Q: The target is an FeS cluster biogenesis domain-containing protein from Rhabditina: MSLGRFANSLRFLPSLRLYSSRLIPQGDLILTKAAKQRLDEILSPEEKLRIEVEGGGCAGFEYKIRLDTTVAPDDLVVKDGEKELVVVDEMSLGYIRGSTVDYVEDLMKASFRVLANPLAEKGCSCGTSFAMK

The starting design is a 93-residue minibinder: SIKSEVKRGIKKIKKVKKKAKKMSKKKRRKAMLKAAMEGILMLRQLVNKAKKQGPKARQAVQAFIRYLDKFIENSKGMSKEDKKEMLKMLIFQ

Predicted structure:
């Protein structure tokens, strides 16, 4: 009678469960049709638009926007259907909750913008800096 | 002037687009990619020049951005992957 076979068999059972990303609460970040459409056109399957808030800039805080392929445990995602388009960390979300993400072609570039931030004082005219209320 | 440079850039791209209609599929793709890349490089130079100039120069640069965006998005010669790459280059620098 071989008692060792049962211990070795348990080591090779694969996990069949997949963990999904945390979803941003509905209304916490709104994507315009223009933003959704452009993101659908440019994002590779693993890419998301990362939005961060950093200290600095003319009004005290800045929006930072880039492409990213990683999702950390403190991140939340915005979906359009089954596609994950935007990712924001919990700290940054606290500064932008209720804002709109749009795609615009002004200020001498084509870019994504964070607009209508209800937590911000009147925004900077450049659209990249803000002060908290 | 920056406005005249933008007009020349747009005219050059329109000329390539017209010639590309008569090209094979492979040659058309190559020509359209080249036109998009050259347009984006020209835009980068014009943005730098326009930083020190007034609203008319900035308006001209904005018009070029809108033209390039639509040229890339509506291109019949580029693959979906080509368009993705060119739009990323236009947006993220």
């Amino acid at each position: 009678m071989s008692l060792g076979r049962f211990a070795n068999s348990l080591r090779f059972l694969p996990s069949l469960r997949l963990y999904s990303s945390r979803l941003i609460p509905q209304g916490d970040l709104i994507l315009t049709k223009a933003a959704k459409q452009r993101l659908d056109e440019i994002l590779s399957p693993e890419e998301k638009l990362r939005i961060e808030v950093e200290g600095g800039g003319c009004a005290g805080f800045e929006y930072k926007i880039r492409l990213d392929t990683t999702v950390a445990p403190d991140d939340l995602v915005v979906k359009d259907g089954e596609k994950e388009l935007v990712v924001v960390d919990e700290m940054s979300l606290g500064y932008i909750r209720g804002s709109t993400v749009d795609y615009v072609e002004d200020l001498m570039k084509a870019s994504f913008r964070v607009l209508a931030n209800p937590l911000a004082e009147k925004g900077c005219s450049c659209g990249t800096s803000f002060a908290m209320k | 002037s920056i406005k005249s440079e933008v007009k020349r850039g747009i005219k050059k791209i329109k000329k390539v687009k017209k010639k590309a209609k008569k090209m094979s599929k492979k040659k058309r793709r190559k020509a359209m990619l080249k036109a998009a890349m050259e347009g984006i490089l020209m835009l980068r130079q014009l943005v730098n020049k326009a930083k020190k100039q007034g609203p008319k120069a900035r308006q001209a640069v904005q018009a070029f951005i809108r033209y390039l965006d639509k040229f890339i998005e509506n291109s019949k010669g580029m693959s979906k992957e080509d368009k993705k790459e060119m739009l990323k280059m236009l947006i993220f620098q």

Where do they meet?

A: The binder's third and fourth helices and its tail, with a little of the second helix, cover a hydrophobic patch that includes target Ile42, Leu49, Leu67 and Phe112 and extends toward Met108. Charged target residues, including Arg38, Glu41, Glu47 and Glu105, border it. All structures and outcomes here are computational predictions, unconfirmed by experiment.

Q: What does mutating binder leucine 87 to valine do?

A: The design ranks worse, so the start remains the incumbent, the best design so far. Leu87, in the fourth helix, rests against target Arg38 and Ile42. Valine may be too short to reach them, though the variant has no reliable structure to check.

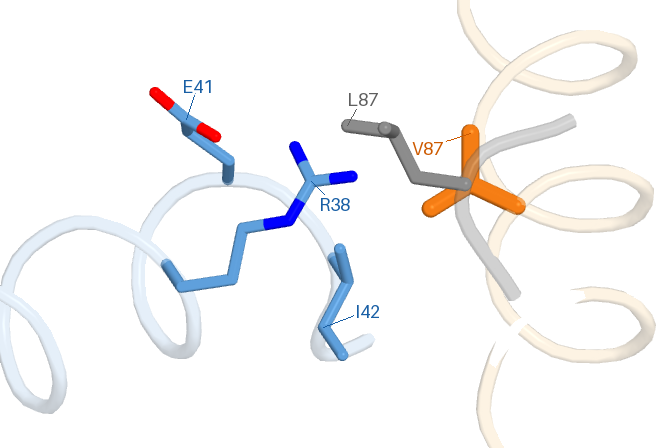
Leucine 87 to valine, with the old side chain gray, the new one orange, and target Arg38, Glu41 and Ile42 blue. These views use one predicted model apiece and draw its polar contacts as dashes; a bond that most other predictions lack is treated as absent in the text.

Q: And phenylalanine 92 to tyrosine, in the binder's tail?

A: The modelled interaction gets much weaker. Phe92 nestles among target Ile42, Leu49, Arg66, Leu67 and Phe112. Tyrosine's placement is uncertain, but its hydroxyl plausibly suits this mostly oily pocket poorly.

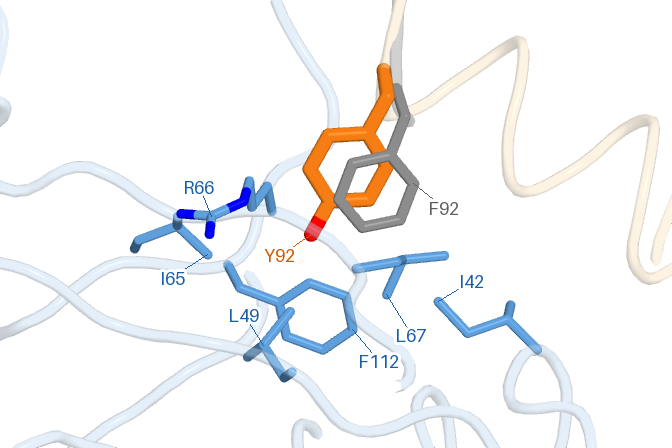
Phenylalanine 92 to tyrosine, near target Ile42, Leu49, Leu67 and Phe112.

Q: What about aspartate 69 to tryptophan, in the third helix?

A: It is predicted to diminish binding. Binder Asp69 forms a salt bridge with target Arg38 and a hydrogen bond to Tyr103, despite lying near the like-charged Glu105. No dependable arrangement emerges for tryptophan, which is bulky and cannot supply that charge pair.

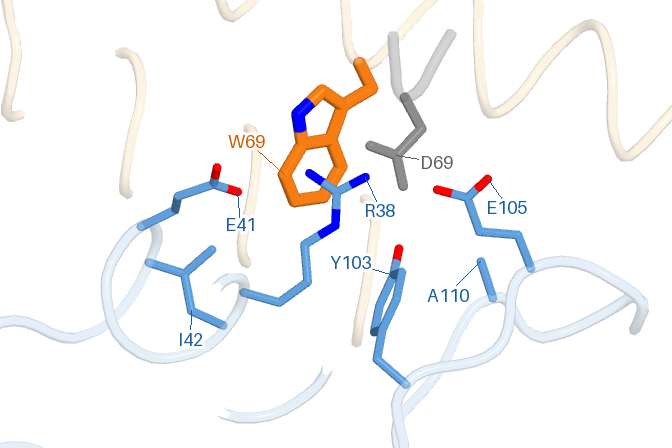
Aspartate 69 to tryptophan, near target Arg38, Tyr103 and Glu105.

Q: How does glutamate 73 to leucine fare, one turn along?

A: It ranks better and becomes the incumbent. Binder Glu73 pairs with target Arg38 but sits close to the negative Glu41, whereas leucine packs against Glu41. Relieving that repulsion probably outweighs losing the salt bridge, along with binder Asp69's hydrogen bond and some packing by binder Ile65.

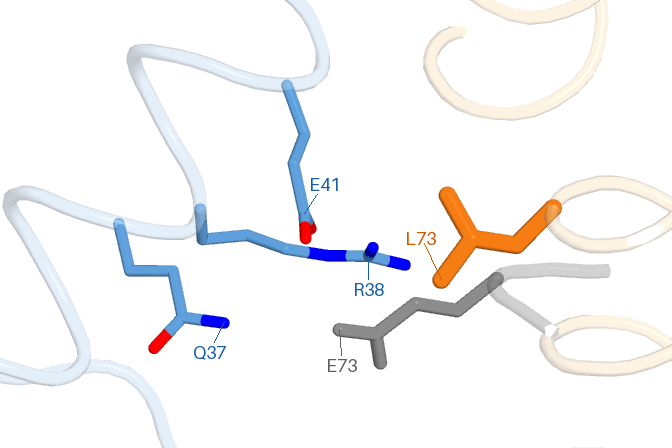
Glutamate 73 to leucine, near target Gln37, Arg38 and Glu41.

Q: With Leu73 in place, what does lysine 84 to asparagine do?

A: This step ranks far worse. Lys84, in the binder's fourth helix, lies along target Glu41, Ile42 and Leu43 and hydrogen-bonds to the Leu43 backbone. Asparagine likely lacks the reach, although its position cannot be modelled with confidence.

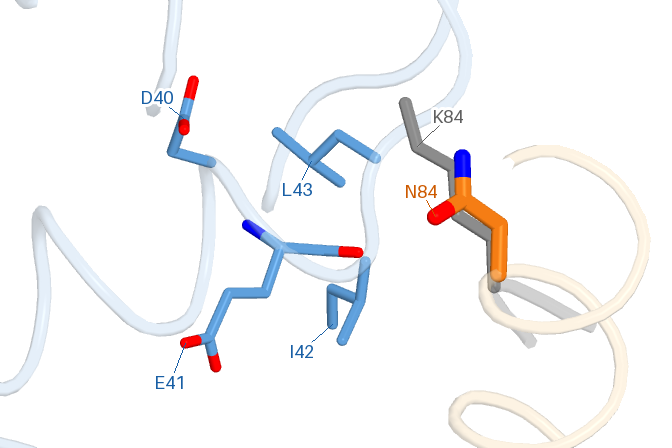
Lysine 84 to asparagine, near target Glu41, Ile42 and Leu43.

Q: And lysine 88 to arginine, in the same helix?

A: The modelled interaction gets weaker. Arginine keeps the salt bridge to target Glu47 and the packing against Ile42 and Leu67, but its hydrogen bond goes to the Ile42 backbone instead of Ser44. Binder Lys84 and Ile91 also lose contacts, which gains along the third helix apparently do not repay.

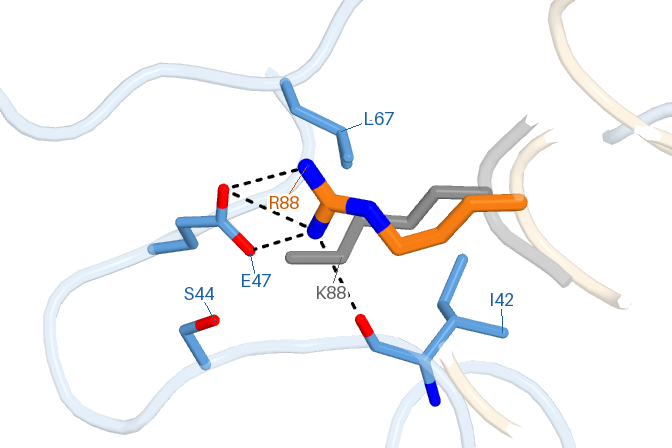
Lysine 88 to arginine, near target Ile42, Ser44, Glu47 and Leu67.

Q: What happens with leucine 43 to histidine, in the binder's second helix?

A: It is predicted to boost binding and is carried forward. The leucine has no consistent partner, while histidine hydrogen-bonds to the backbone of target Met108 and touches Lys109. Binder Val47 and Gln62 also gain contacts nearby, suggesting that the polar ring helps secure this end of the interface.

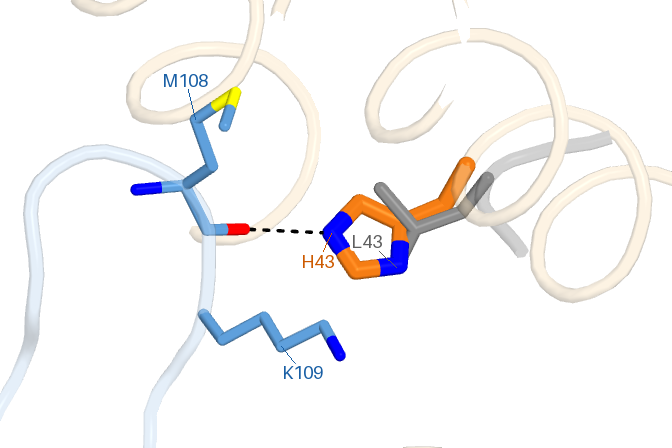
Binder leucine 43 to histidine, near target Met108 and Lys109.

Q: What about leucine 87 to phenylalanine?

A: That ranks far worse than the incumbent. Binder Leu87 now touches target Ile42; the ring reaches Arg38 too, while binder Lys88 loses its packing against target Glu47. These contacts hardly explain so large a drop, but with valine also worse, the position seems to need leucine's shape.

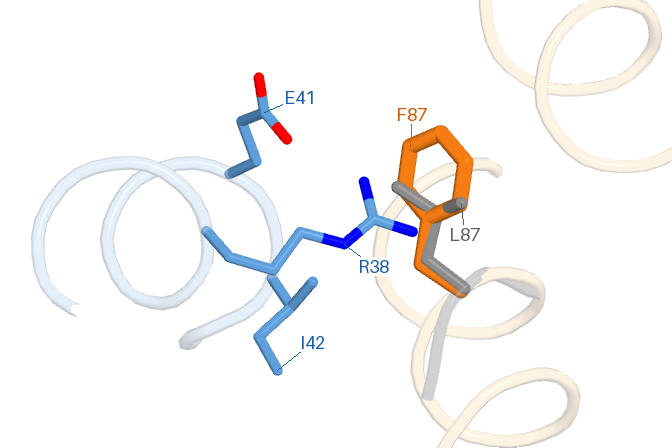
Leucine 87 to phenylalanine, near target Arg38, Glu41 and Ile42.

Q: And glutamine 62 to asparagine, in the third helix?

A: The ranking is about the same, so Gln62 stays. Glutamine hydrogen-bonds to the backbone of target Asp106 and touches Leu107; asparagine touches Asp106 and bonds to the Met108 backbone. One backbone bond appears to replace another.

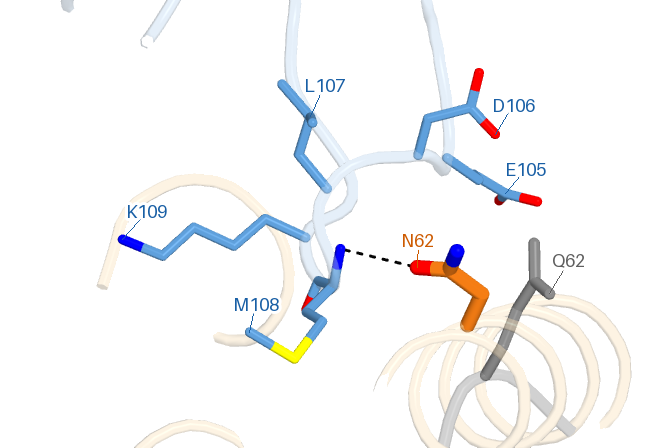
Glutamine 62 to asparagine, near target Asp106, Leu107 and Met108.

Q: How does phenylalanine 92 to asparagine fare?

A: It is predicted to diminish binding sharply, and no trustworthy complex emerges. A small polar side chain presumably cannot replace the ring's packing against target Ile42, Leu49, Leu67 and Phe112.

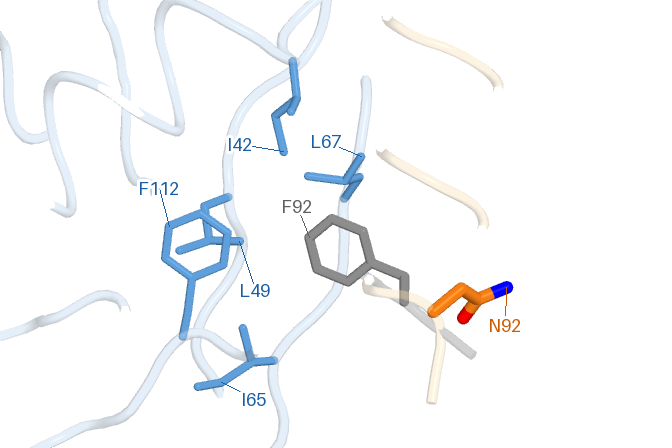
Phenylalanine 92 to asparagine, near target Ile42, Leu49, Leu67 and Phe112.

Q: What does isoleucine 65 to phenylalanine do, in the binder's third helix?

A: The modelled interaction gets stronger, and Phe65 joins Leu73 and His43 in the incumbent. Isoleucine touches target Lys109, while the ring also reaches Ala110. Binder Gln62 shifts from target Asp106 and Leu107 to bond with the backbone of Met108 and Lys109. Both the fuller packing and that shift may contribute.

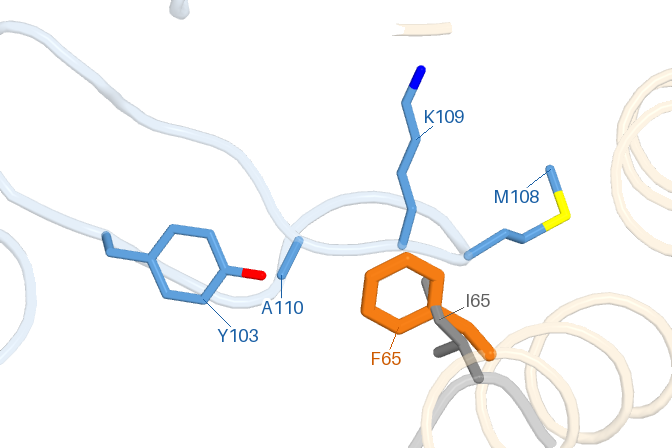
Isoleucine 65 to phenylalanine, near target Tyr103, Lys109 and Ala110.

Q: And phenylalanine 92 to isoleucine?

A: It ranks worse. Isoleucine still meets target Ile42, Leu67 and Phe112 but misses Leu49. Being hydrophobic seems insufficient without the ring's reach.

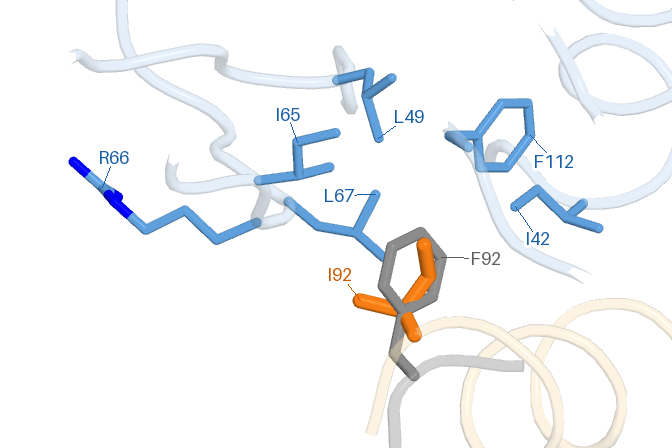
Phenylalanine 92 to isoleucine, near target Ile42, Leu49, Leu67 and Phe112.

Q: What about lysine 88 to histidine?

A: The modelled interaction becomes far weaker. Histidine still touches target Leu67 but loses the hydrogen bond to Ser44 and the salt bridge with Glu47, probably because it is shorter and mostly uncharged.

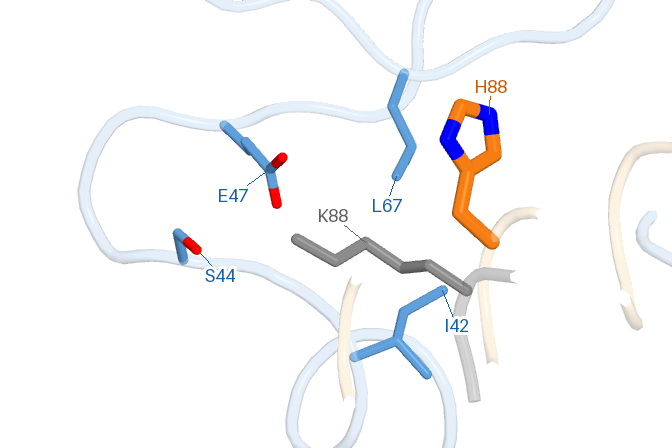
Lysine 88 to histidine, near target Ser44, Glu47 and Leu67.

Q: How does phenylalanine 65 to arginine compare?

A: It ranks about level, and the incumbent keeps Phe65. Arginine retains the packing against target Lys109 and Ala110, adding a salt bridge with Glu105 and backbone bonds to Asp106, Leu107 and Met108. Binder His43, Val61 and Gln62 each lose a contact with target Met108, which may cancel the gains.

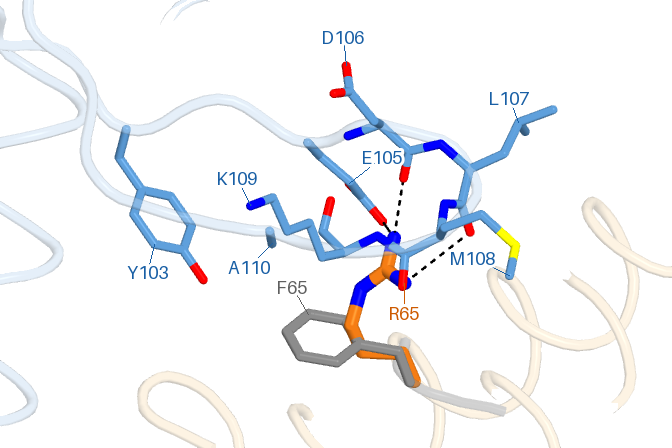
Phenylalanine 65 to arginine, near target Glu105 through Ala110.

Q: And arginine 58 to isoleucine, earlier in that helix?

A: Predicted binding is essentially unchanged, so Arg58 stays. Both side chains lean on target Met108. Isoleucine also touches Leu107, and binder Gln62 changes backbone partners, with no evident net benefit.

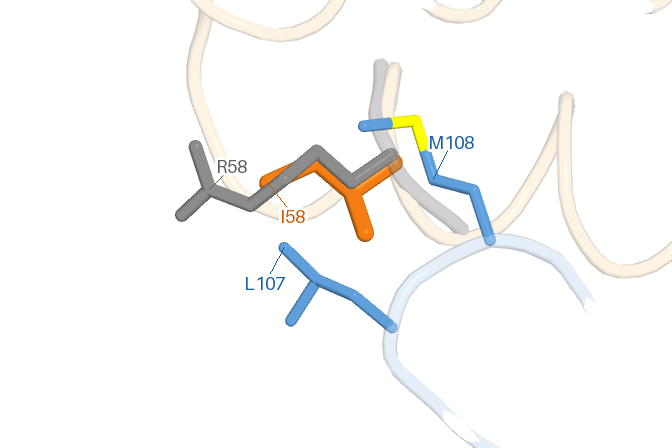
Arginine 58 to isoleucine, near target Leu107 and Met108.

Q: What does isoleucine 91 to glutamate do, in the fourth helix?

A: This step is predicted to diminish binding greatly. Binder Ile91 packs against target Arg38 and Tyr103; glutamate forms a salt bridge with Arg38 and lies against Tyr103 and Phe112. Burying a charge beside those rings likely costs more than the bridge returns.

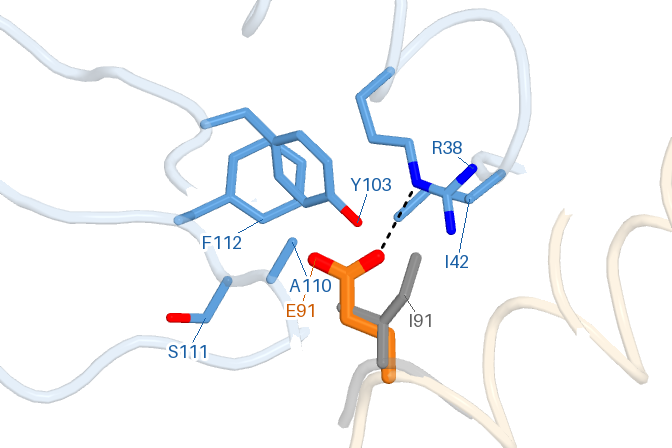
Isoleucine 91 to glutamate, near target Arg38, Tyr103 and Phe112.

Q: What about arginine 58 to glutamate?

A: The ranking holds about steady, and the mutation is not kept. Glutamate touches target Met108 as arginine does, so charge seems to matter little here.

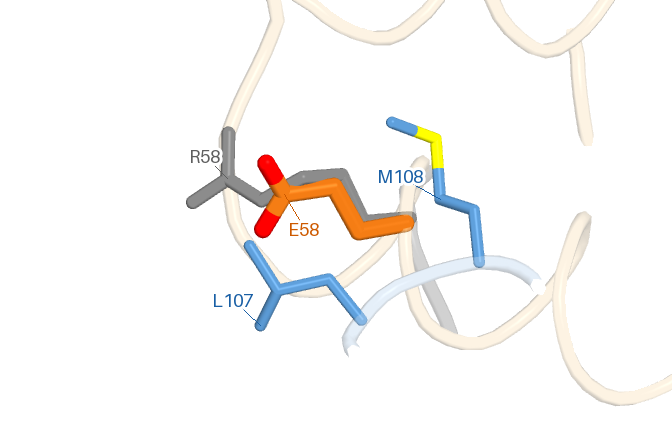
Arginine 58 to glutamate, near target Leu107 and Met108.

Q: And arginine 66 to lysine, in the binder's third helix?

A: The modelled interaction is about as strong, leaving the incumbent in place. Either residue forms a salt bridge with target Glu105, which probably makes them interchangeable.

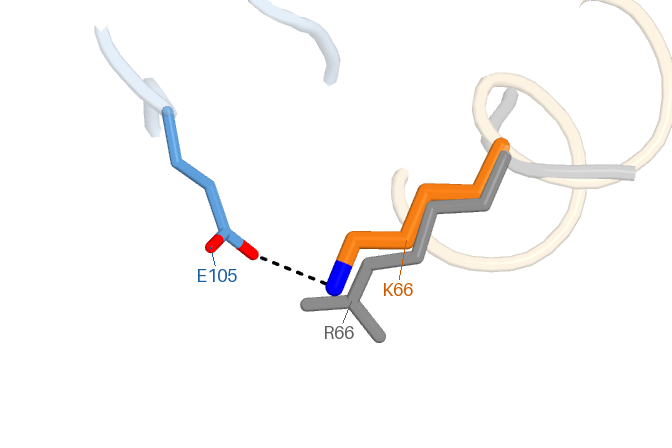
Binder arginine 66 to lysine, near target Glu105.

Q: How does valine 47 to threonine fare, in the second helix?

A: It ranks much the same, and Val47 stays. Threonine has a similar shape and rests against target Met108 as valine does, with no hydrogen bond to the target from its hydroxyl.

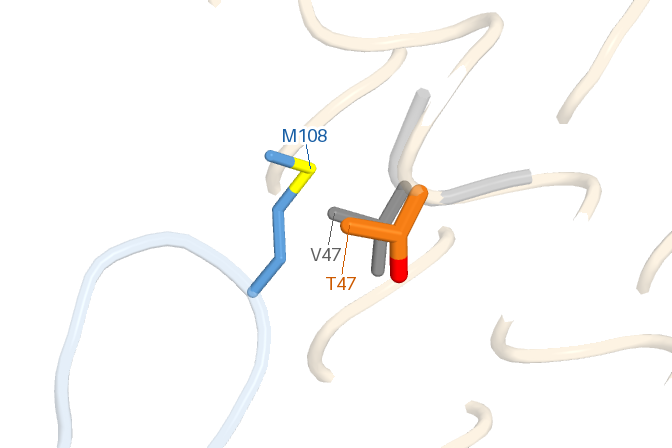
Valine 47 to threonine, near target Met108.

Q: Which design ranks best overall?

A: The one combining glutamate 73 to leucine, leucine 43 to histidine and isoleucine 65 to phenylalanine. It ranks far better than the start, and its interface is confidently predicted. Its sequence is: SIKSEVKRGIKKIKKVKKKAKKMSKKKRRKAMLKAAMEGILMHRQLVNKAKKQGPKARQAVQAFFRYLDKFILNSKGMSKEDKKEMLKMLIFQ

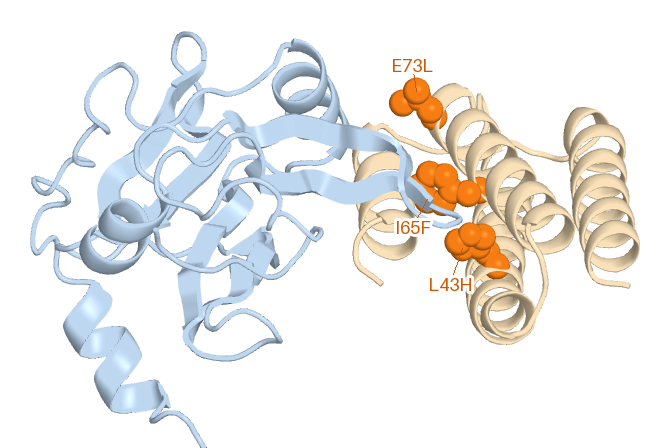
The final complex, with the target pale blue, the binder pale orange and side chains that differ from the start as orange spheres.

Q: What does this target want from a binder?

A: The predictions favor closely fitted hydrophobic side chains: binder Phe92 in the pocket of target Ile42, Leu49, Leu67 and Phe112, with binder Leu87 and Ile91 alongside. Around them, they favor lysine at 84 for the target's Leu43 backbone, lysine at 88 for its Ser44 and Glu47, aspartate at 69 for its Arg38, and uncharged leucine at 73 beside its Glu41.

Along target Met108 to Ala110, they favor a hydrogen-bonding histidine at binder position 43 and a large side chain, phenylalanine or arginine, at 65. Binder positions 47, 58, 62 and 66 tolerate the mutations tried. The predictions argue against polar or smaller residues at 92, negative charge at 73 or 91, reshaping Leu87, a bulky ring at 69, and replacing the lysines at 84 and 88.